User: What is the target, and where does the binder sit?

Expert: It is an HxlR family transcriptional regulator. The site combines a largely hydrophobic helical surface with a loop carrying an aspartate.

User: Here is the target sequence: MAVGIQAEGHPGGARRDGFHSDCPGRVLFRHVANRWGVLILTALRHGPLRFAALRDGVDGISEKMLSRNLRDLVRDGLVHREVEPTTPPGVTYSLTPLGEQLAARVHGLLTWVGDHTPDVLAARRRHDEARP

And the starting nanobody: QVQLVESGGGLVQAGGSLRLSCAASGFLIFLLRMYWYRQAPGKEREWVAAISEDGDQTEYADSVKGRFTISRDNAKNTVYLQMNSLKPEDTAVYYCYVNFIEKYWGQGTQVTVSA

A model of the two together, with the target as the first chain:
């Protein structure tokens, strides 16, 4: 817990969430629950990729943005960076075991969204039609 | 797996309008840029328009600027191409396209503009 029992300005009502804007869980969530993080993790589910392959395969990502996202994911222990002994040296990125677990859950979420968008749209229309 | 299905093509007189639709399915579509391409008989496939994942940035080939408008409705997982002031040279099969590791194309929809 980063949230103490004596949270500032929140007496009696007690802890309401396990996240604050700057807590480690929120920071991790921000790295993985954004467009680039999702796309990079998903791309690496198919095996290790070099930087150029990720850049070319994640449509629209700049080298600067790819580098920044990879650095964060490596620091989080979700992606492994390996310098290959080639001439010139190549850098390959892959999912760690922890990263594989997370990427699988992300894939499941995306699959659910893809499968159930029609159901959600139908529910939204029923809700909107019932509004006074 | 990504699947793209175009519709809305047809025969129209020069100066007319058509609206193409691309129904997309797949777990990543709403995170990806989407494109329209076209291929006239005997010619190479050429880029027509692009739209960012949230719809706020669009780009067009010079030959269609001011006449075509790309848009998307991520709630419906659908991309549109509104084609106005159509010319005979716009006659082609129009394809919806997305790239993520693999290149995904729709089956295409025929647009024919008669003089």
């Amino acid at each position: 817990m980063a949230v103490g029992i004596q949270a500032e300005g929140h007496p009696g009502g007690a802890r309401r969430d396990g996240f604050h804007s700057d807590c480690p869980g929120r920071v991790l969530f921000r790295h993985v629950a954004n467009r680039w993080g999702v796309l990079i993790l998903t791309a690496l589910r198919h095996g290790p990729l070099r930087f150029a392959a990720l850049r070319d395969g994640v449509d629209g990502i700049s080298e600067k943005m790819l580098s920044r996202n990879l650095r964060d994911l490596v620091r989080d222990g979700l992606v492994h960076r390996e310098v290959e002994p080639t001439t010139p040296p190549g850098v390959t990125y892959s999912l760690t075991p922890l990263g594989e677990q997370l990427a699988a859950r992300v894939h499941g979420l995306l699959t659910w969204v893809g499968d159930h968008t029609p159901d959600v749209l139908a529910a939204r229309r029923r809700h909107d039609e019932a509004r006074p | 797996q990504v699947q793209l299905v175009e519709s809305g093509g047809g025969l129209v007189q020069a100066g007319g309008s058509l609206r193409l639709s691309c129904a997309a399915s797949g777990f990543l579509i709403f995170l990806l840029r989407m494109y329209w391409y076209r291929q006239a008989p005997g010619k190479e496939r050429e880029w027509v328009a692009a739209i960012s994942e949230d719809g706020d940035q669009t780009e067009y080939a010079d030959s269609v600027k001011g006449r075509f408008t790309i848009s998307r409705d991520n709630a419906k997982n659908t991309v549109y191409l509104q084609m106005n002031s159509l010319k005979p040279e716009d006659t082609a099969v129009y394809y919806c396209y997305v790239n993520f590791i693999e290149k995904y194309w729709g089956q295409g929809t025929q647009v024919t503009v008669s003089a």

Expert: Numbering runs sequentially along each chain, without an antibody scheme. Every structure and binding outcome here is computed rather than measured.

User: The first step changes the binder's tyrosine 35 to lysine, glutamate 53 to methionine and phenylalanine 100 to tyrosine. Does it bind more tightly?

Expert: No, far less tightly, by prediction. With no reliable pose, the original contacts are in doubt: Tyr35's hydrogen bond to target Asp59, Glu53's salt bridge to target Arg35, and Phe100's packing against target Leu39, Thr42, Ala43 and Val58. No single mutation can be blamed.

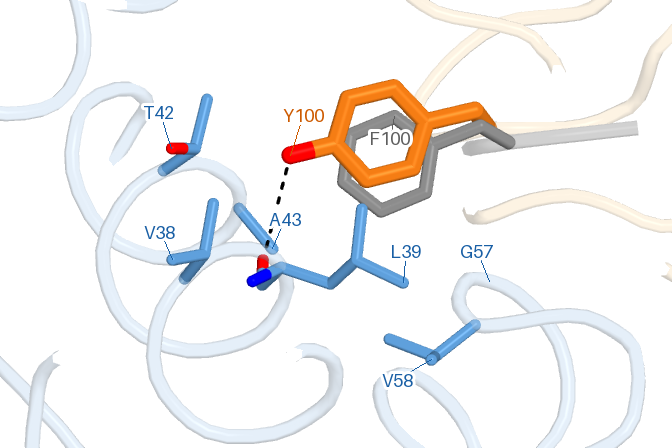
Phenylalanine 100 to tyrosine, with the old side chain gray, the new one orange, and target residues including Leu39, Thr42 and Ala43 blue. These views use one predicted model apiece and draw its polar contacts as dashes; the discussion ignores those that don't recur across predictions.

User: Is leucine 31 to glutamine an upgrade?

Expert: No, a large predicted downgrade, with no credible placement. In CDR1, Leu31 packs against target Arg35 and Val38 and hydrogen-bonds to Arg35 through the backbone. A polar amide probably suits that greasy contact poorly.

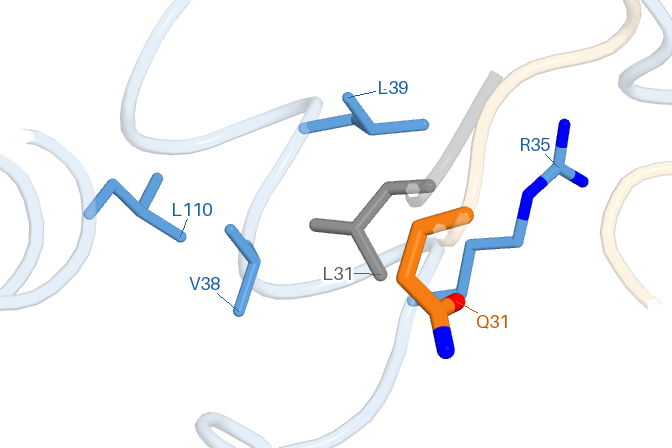
Leucine 31 to glutamine, overlaid on the earlier pose near target Arg35 and Val38.

User: Verdict on phenylalanine 27 to tyrosine, leucine 31 to serine and asparagine 99 to arginine?

Expert: Strongly detrimental in the model, which cannot place the binder confidently. Beforehand, Phe27 lies against target Thr42, His107 and Leu110, while Asn99 grazes Asp56, Gly57 and Asp59. Losing Leu31's packing may contribute, but the effects are inseparable.

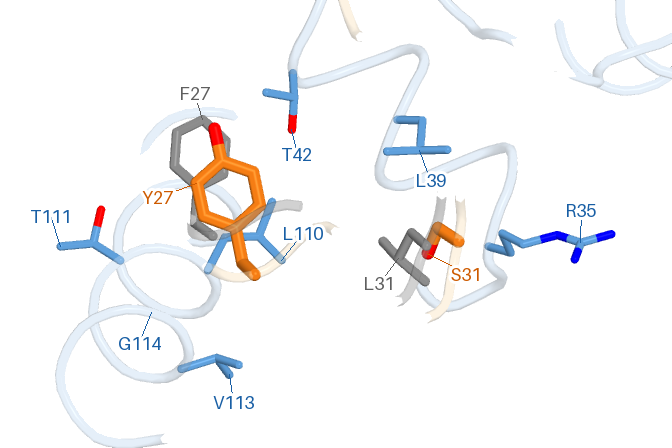
Phenylalanine 27 to tyrosine and leucine 31 to serine, near target Arg35, Thr42 and Leu110.

User: Is binding diminished by isoleucine 101 to tyrosine?

Expert: Yes, predicted binding is greatly diminished, and the pose is uncertain. Ile101, in CDR3, touches target Ala43 and Gly57, forming a backbone-to-backbone hydrogen bond with the latter. A large ring may not fit while that bond holds.

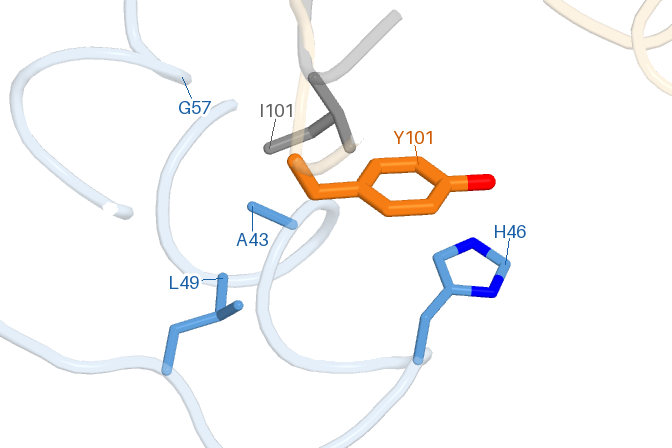
Isoleucine 101 to tyrosine, near target Ala43, His46 and Gly57.

User: Does arginine 33 to lysine sacrifice binding strength?

Expert: Yes, predicted strength drops. Arg33, in CDR1, brushes target Arg35, Asp59 and Gly60; lysine brushes only the first two. Target Val113 also trades contact with binder Phe30 for Leu28. These small shifts don't clearly explain the loss.

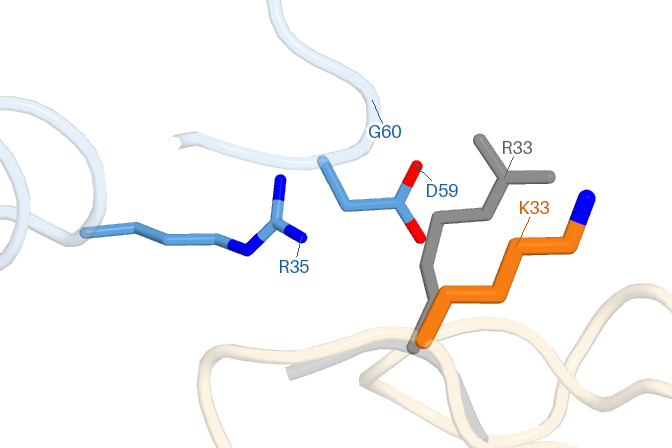
Arginine 33 to lysine, near target Arg35, Asp59 and Gly60.

User: Suppose isoleucine 101 becomes leucine. What happens to binding?

Expert: Predicted binding increases, making this the best design so far. Leucine retains the target Ala43 and Gly57 contacts, including the backbone bond, and adds His46. Branching farther from the backbone probably helps it reach that histidine.

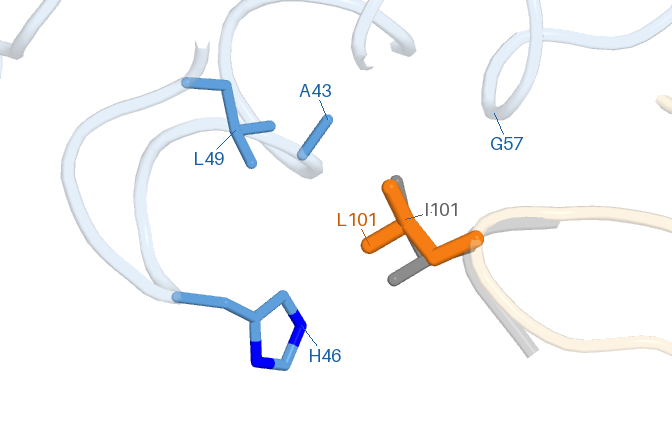
Isoleucine 101 to leucine, near target Ala43, His46 and Gly57.

User: Keeping Leu101, do phenylalanine 30 to methionine, glutamate 53 to histidine and phenylalanine 100 to serine tighten binding?

Expert: No, modelled binding is far weaker, without a dependable pose. The step removes Phe30's ring from target Leu110 and Val113, the CDR2 charge paired with target Arg35, and Phe100's broad packing. Any of these could matter.

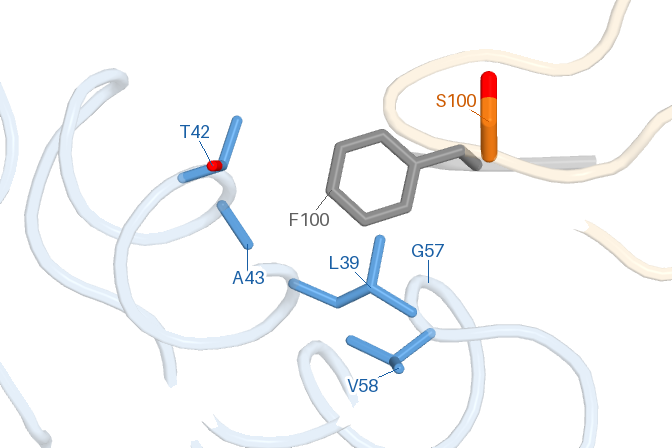
Phenylalanine 100 to serine, overlaid on the earlier pose near target Leu39, Thr42 and Ala43.

User: Is leucine 31 to phenylalanine an upgrade?

Expert: No, a steep computed downgrade, with the placement unresolved. In the best design so far, Leu31 nestles against target Val38 and Leu39. Since glutamine also fares badly, the spot seems to need leucine's shape as well as its hydrophobicity.

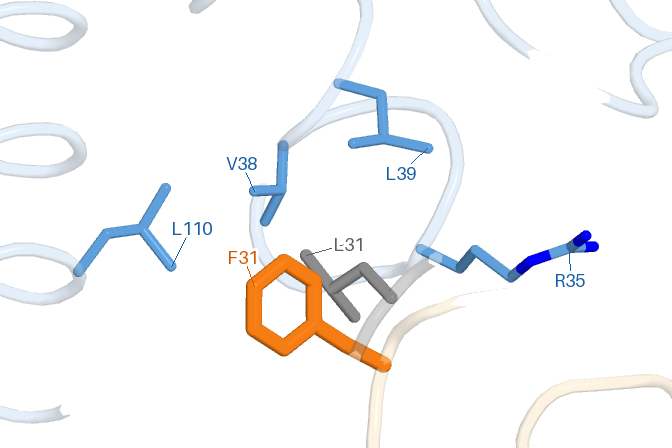
Leucine 31 to phenylalanine, near target Val38 and Leu39.

User: Verdict on leucine 32 to isoleucine?

Expert: Detrimental, by prediction. Both side chains rest on target Leu39 from CDR1, so the contacts don't explain the decline.

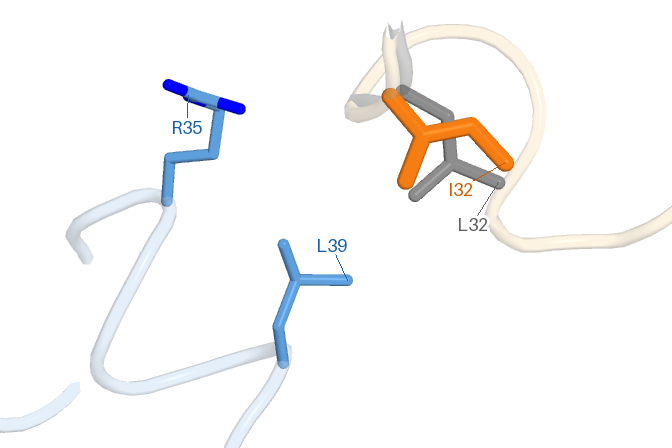
Leucine 32 to isoleucine, near target Arg35 and Leu39.

User: Is binding diminished by arginine 33 to methionine?

Expert: Yes, sharply in the model, and no trustworthy pose emerges. Arg33's faint contacts with target Arg35, Asp59 and Gly60 hardly account for that. Charge alone seems insufficient as an explanation, since lysine keeps it and also does worse.

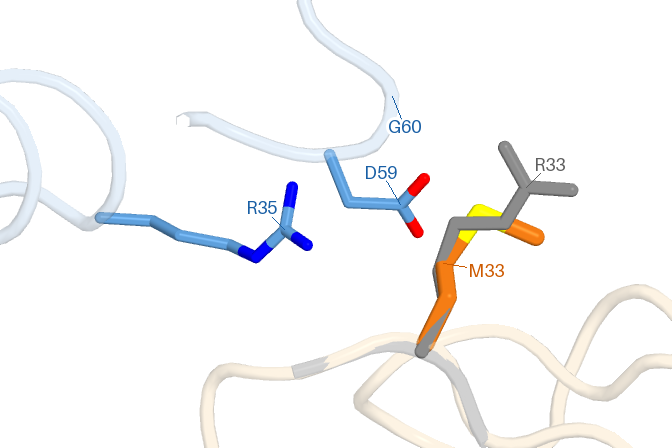
Arginine 33 to methionine, overlaid on the earlier pose near target Arg35, Asp59 and Gly60.

User: Do phenylalanine 27 to isoleucine, leucine 31 to proline and arginine 33 to lysine sacrifice strength?

Expert: Yes, much predicted strength is lost, along with any clear pose. Proline lacks a backbone NH and restricts the loop, which could disturb position 31's bond to target Arg35. But lysine already hurts alone, and Phe27's packing changes too.

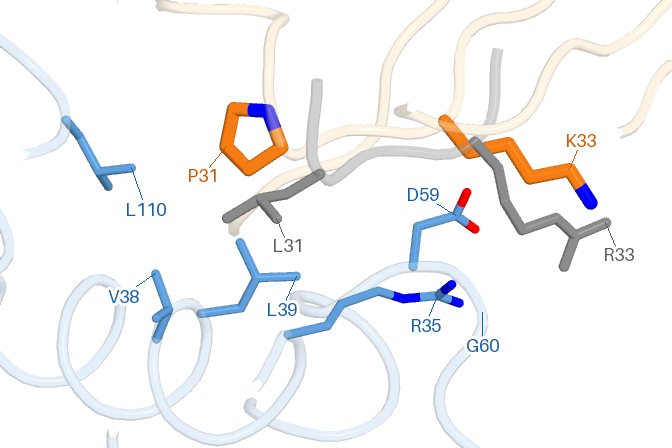
Leucine 31 to proline and arginine 33 to lysine, near target Arg35, Val38 and Asp59.

User: What happens to binding with leucine 101 to histidine?

Expert: Predicted binding decreases greatly, leaving no convincing pose. Histidine puts a polar ring where leucine meets target Ala43, His46 and Gly57. As with tyrosine, a flat ring apparently fits poorly.

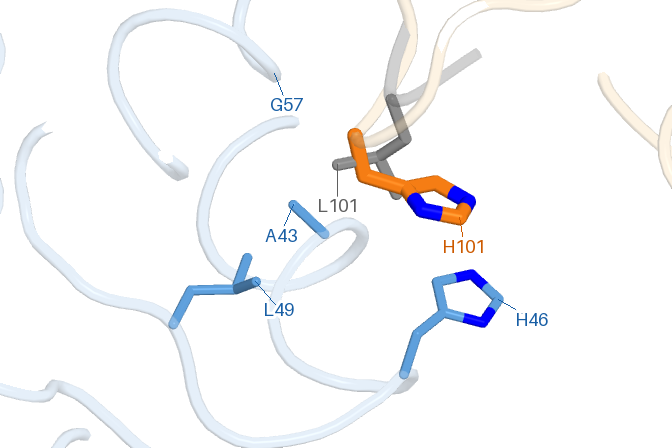
Leucine 101 to histidine, near target Ala43, His46 and Gly57.

User: Does the leucine 101 to asparagine variant bind more tightly than the best design so far?

Expert: No, far less tightly in the prediction, again without a reliable placement. Asparagine resembles leucine in outline but is polar, suggesting that the patch around target Ala43 and His46 wants hydrocarbon.

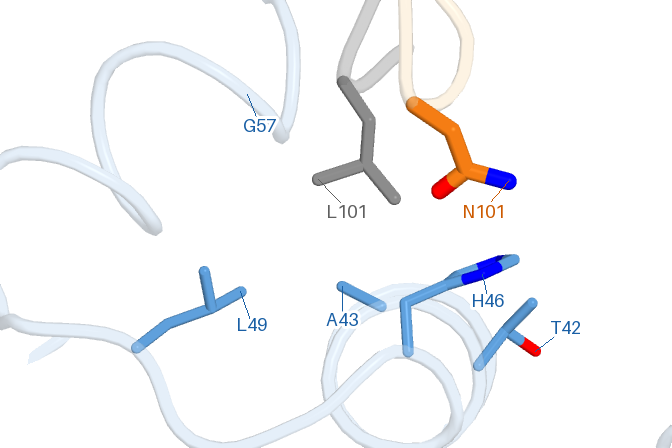
Leucine 101 to asparagine, overlaid on the earlier pose near target Ala43, His46 and Gly57.

User: Is arginine 33 to histidine an upgrade?

Expert: No, a predicted downgrade. Histidine skims target Arg35, Asp59 and Gly60 just as arginine does, so the contacts offer no clear cause.

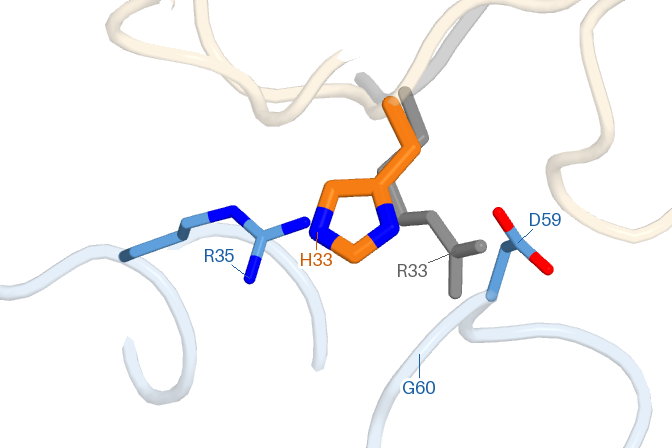
Arginine 33 to histidine, near target Arg35, Asp59 and Gly60.

User: Verdict on phenylalanine 100 to leucine?

Expert: Severely detrimental in the model, with the binder's position uncertain. From CDR3, Phe100 spans target Leu39, Thr42, Ala43 and Val58. Leucine is hydrophobic too, but probably too small to cover that surface.

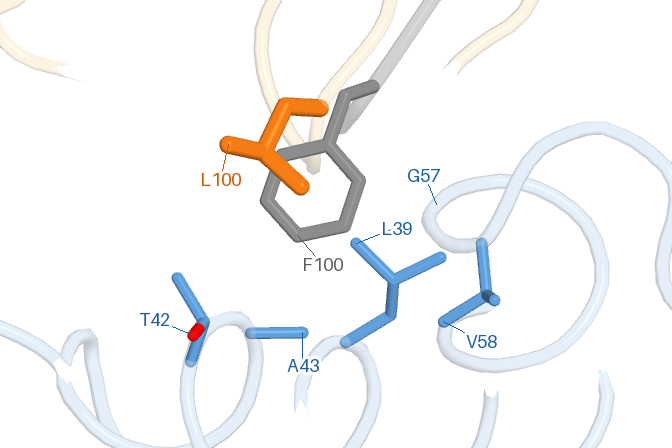
Phenylalanine 100 to leucine, near target Leu39, Thr42, Ala43 and Val58.

User: Is binding diminished by phenylalanine 27 to asparagine?

Expert: No, predicted binding is enhanced, and this becomes the best design so far. The CDR1 residue gives up target Thr42 and His107, keeps Leu110 and gains a hydrogen bond to Thr111. A small amide may suit that hydroxyl-bearing neighbor better than a ring does.

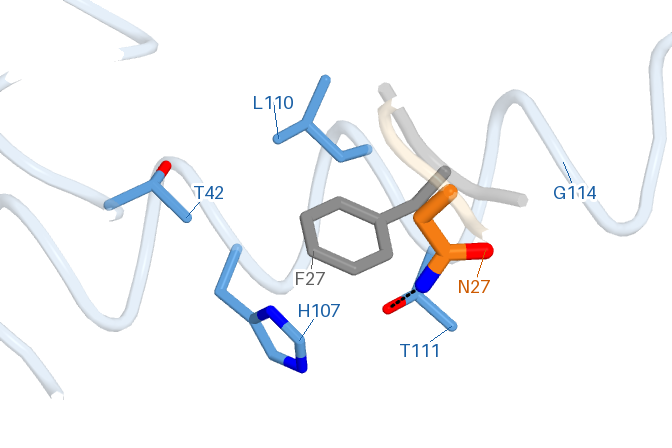
Phenylalanine 27 to asparagine, near target Thr42, His107, Leu110 and Thr111.

User: With Asn27 kept, do arginine 33 to isoleucine, tyrosine 35 to arginine and asparagine 99 to lysine sacrifice strength?

Expert: No, computed strength improves, and all three carry forward. Ile33 packs against target Asp59, which arginine only grazed. Binder Arg35 replaces tyrosine's hydrogen bond and packing with a salt bridge to that aspartate. Lys99, like the asparagine just before it, bonds to target Asp56's backbone and touches Asp59. Binder Phe30 loses target Val113. Better pairing with Asp59 plausibly helps, but no single mutation can take the credit.

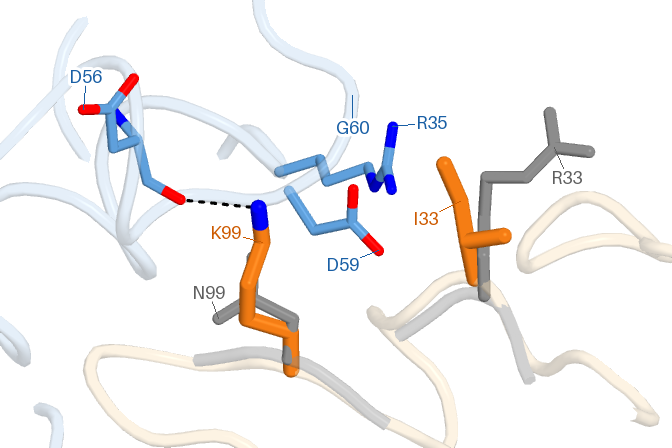
Asparagine 99 to lysine and arginine 33 to isoleucine, near target Asp56 and Asp59.

User: And if the binder's arginine 35 changes to serine, what happens to binding?

Expert: Predicted binding decreases. Short, uncharged serine loses the salt bridge to target Asp59 and makes no lasting contact. That supports a role for the arginine, though it doesn't show that arginine alone beats the original tyrosine.

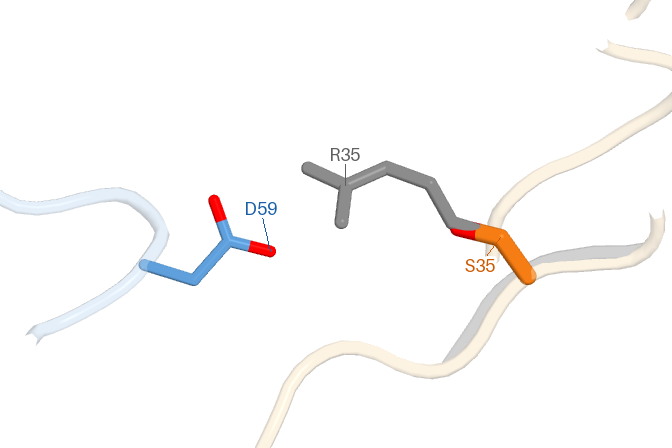
Binder arginine 35 to serine, near target Asp59.

User: Which design comes out best overall?

Expert: The one carrying Asn27, Ile33, Arg35, Lys99 and Leu101. Its predicted binding is far better than the start's, with a confidently modelled interface.

Its sequence is: QVQLVESGGGLVQAGGSLRLSCAASGNLIFLLIMRWYRQAPGKEREWVAAISEDGDQTEYADSVKGRFTISRDNAKNTVYLQMNSLKPEDTAVYYCYVKFLEKYWGQGTQVTVSA

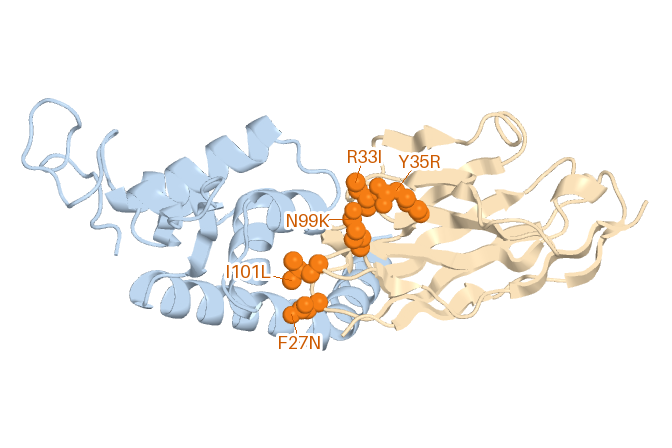
The final complex, with the target pale blue, the binder pale orange and side chains that differ from the start as orange spheres.

User: So what does this target want from a binder?

Expert: The predictions favor well-fitted hydrophobic side chains over the target's Val38, Leu39, Thr42, Ala43 and His46: leucines at binder positions 31, 32 and 101, and phenylalanine at 100. They retain backbone hydrogen bonds from binder 31 to target Arg35 and from 101 to Gly57.

Binder Leu28, Phe30 and Asn27 cover target Leu110. Asparagine is preferred to phenylalanine at 27, although its bond to Thr111 is absent from the final model.

Around the hydrophobic center, the predictions favor complementary charges. Binder Arg35 pairs with target Asp59, alongside Ile33 and Lys99, which are supported only as part of that trio. Binder Glu53 pairs with target Arg35, though it is never tested alone.

They disfavor polar or aromatic replacements at binder 31 and 101, a smaller side chain at 100, isoleucine at 32, serine at 35, and lone swaps of Arg33 to lysine, methionine or histidine.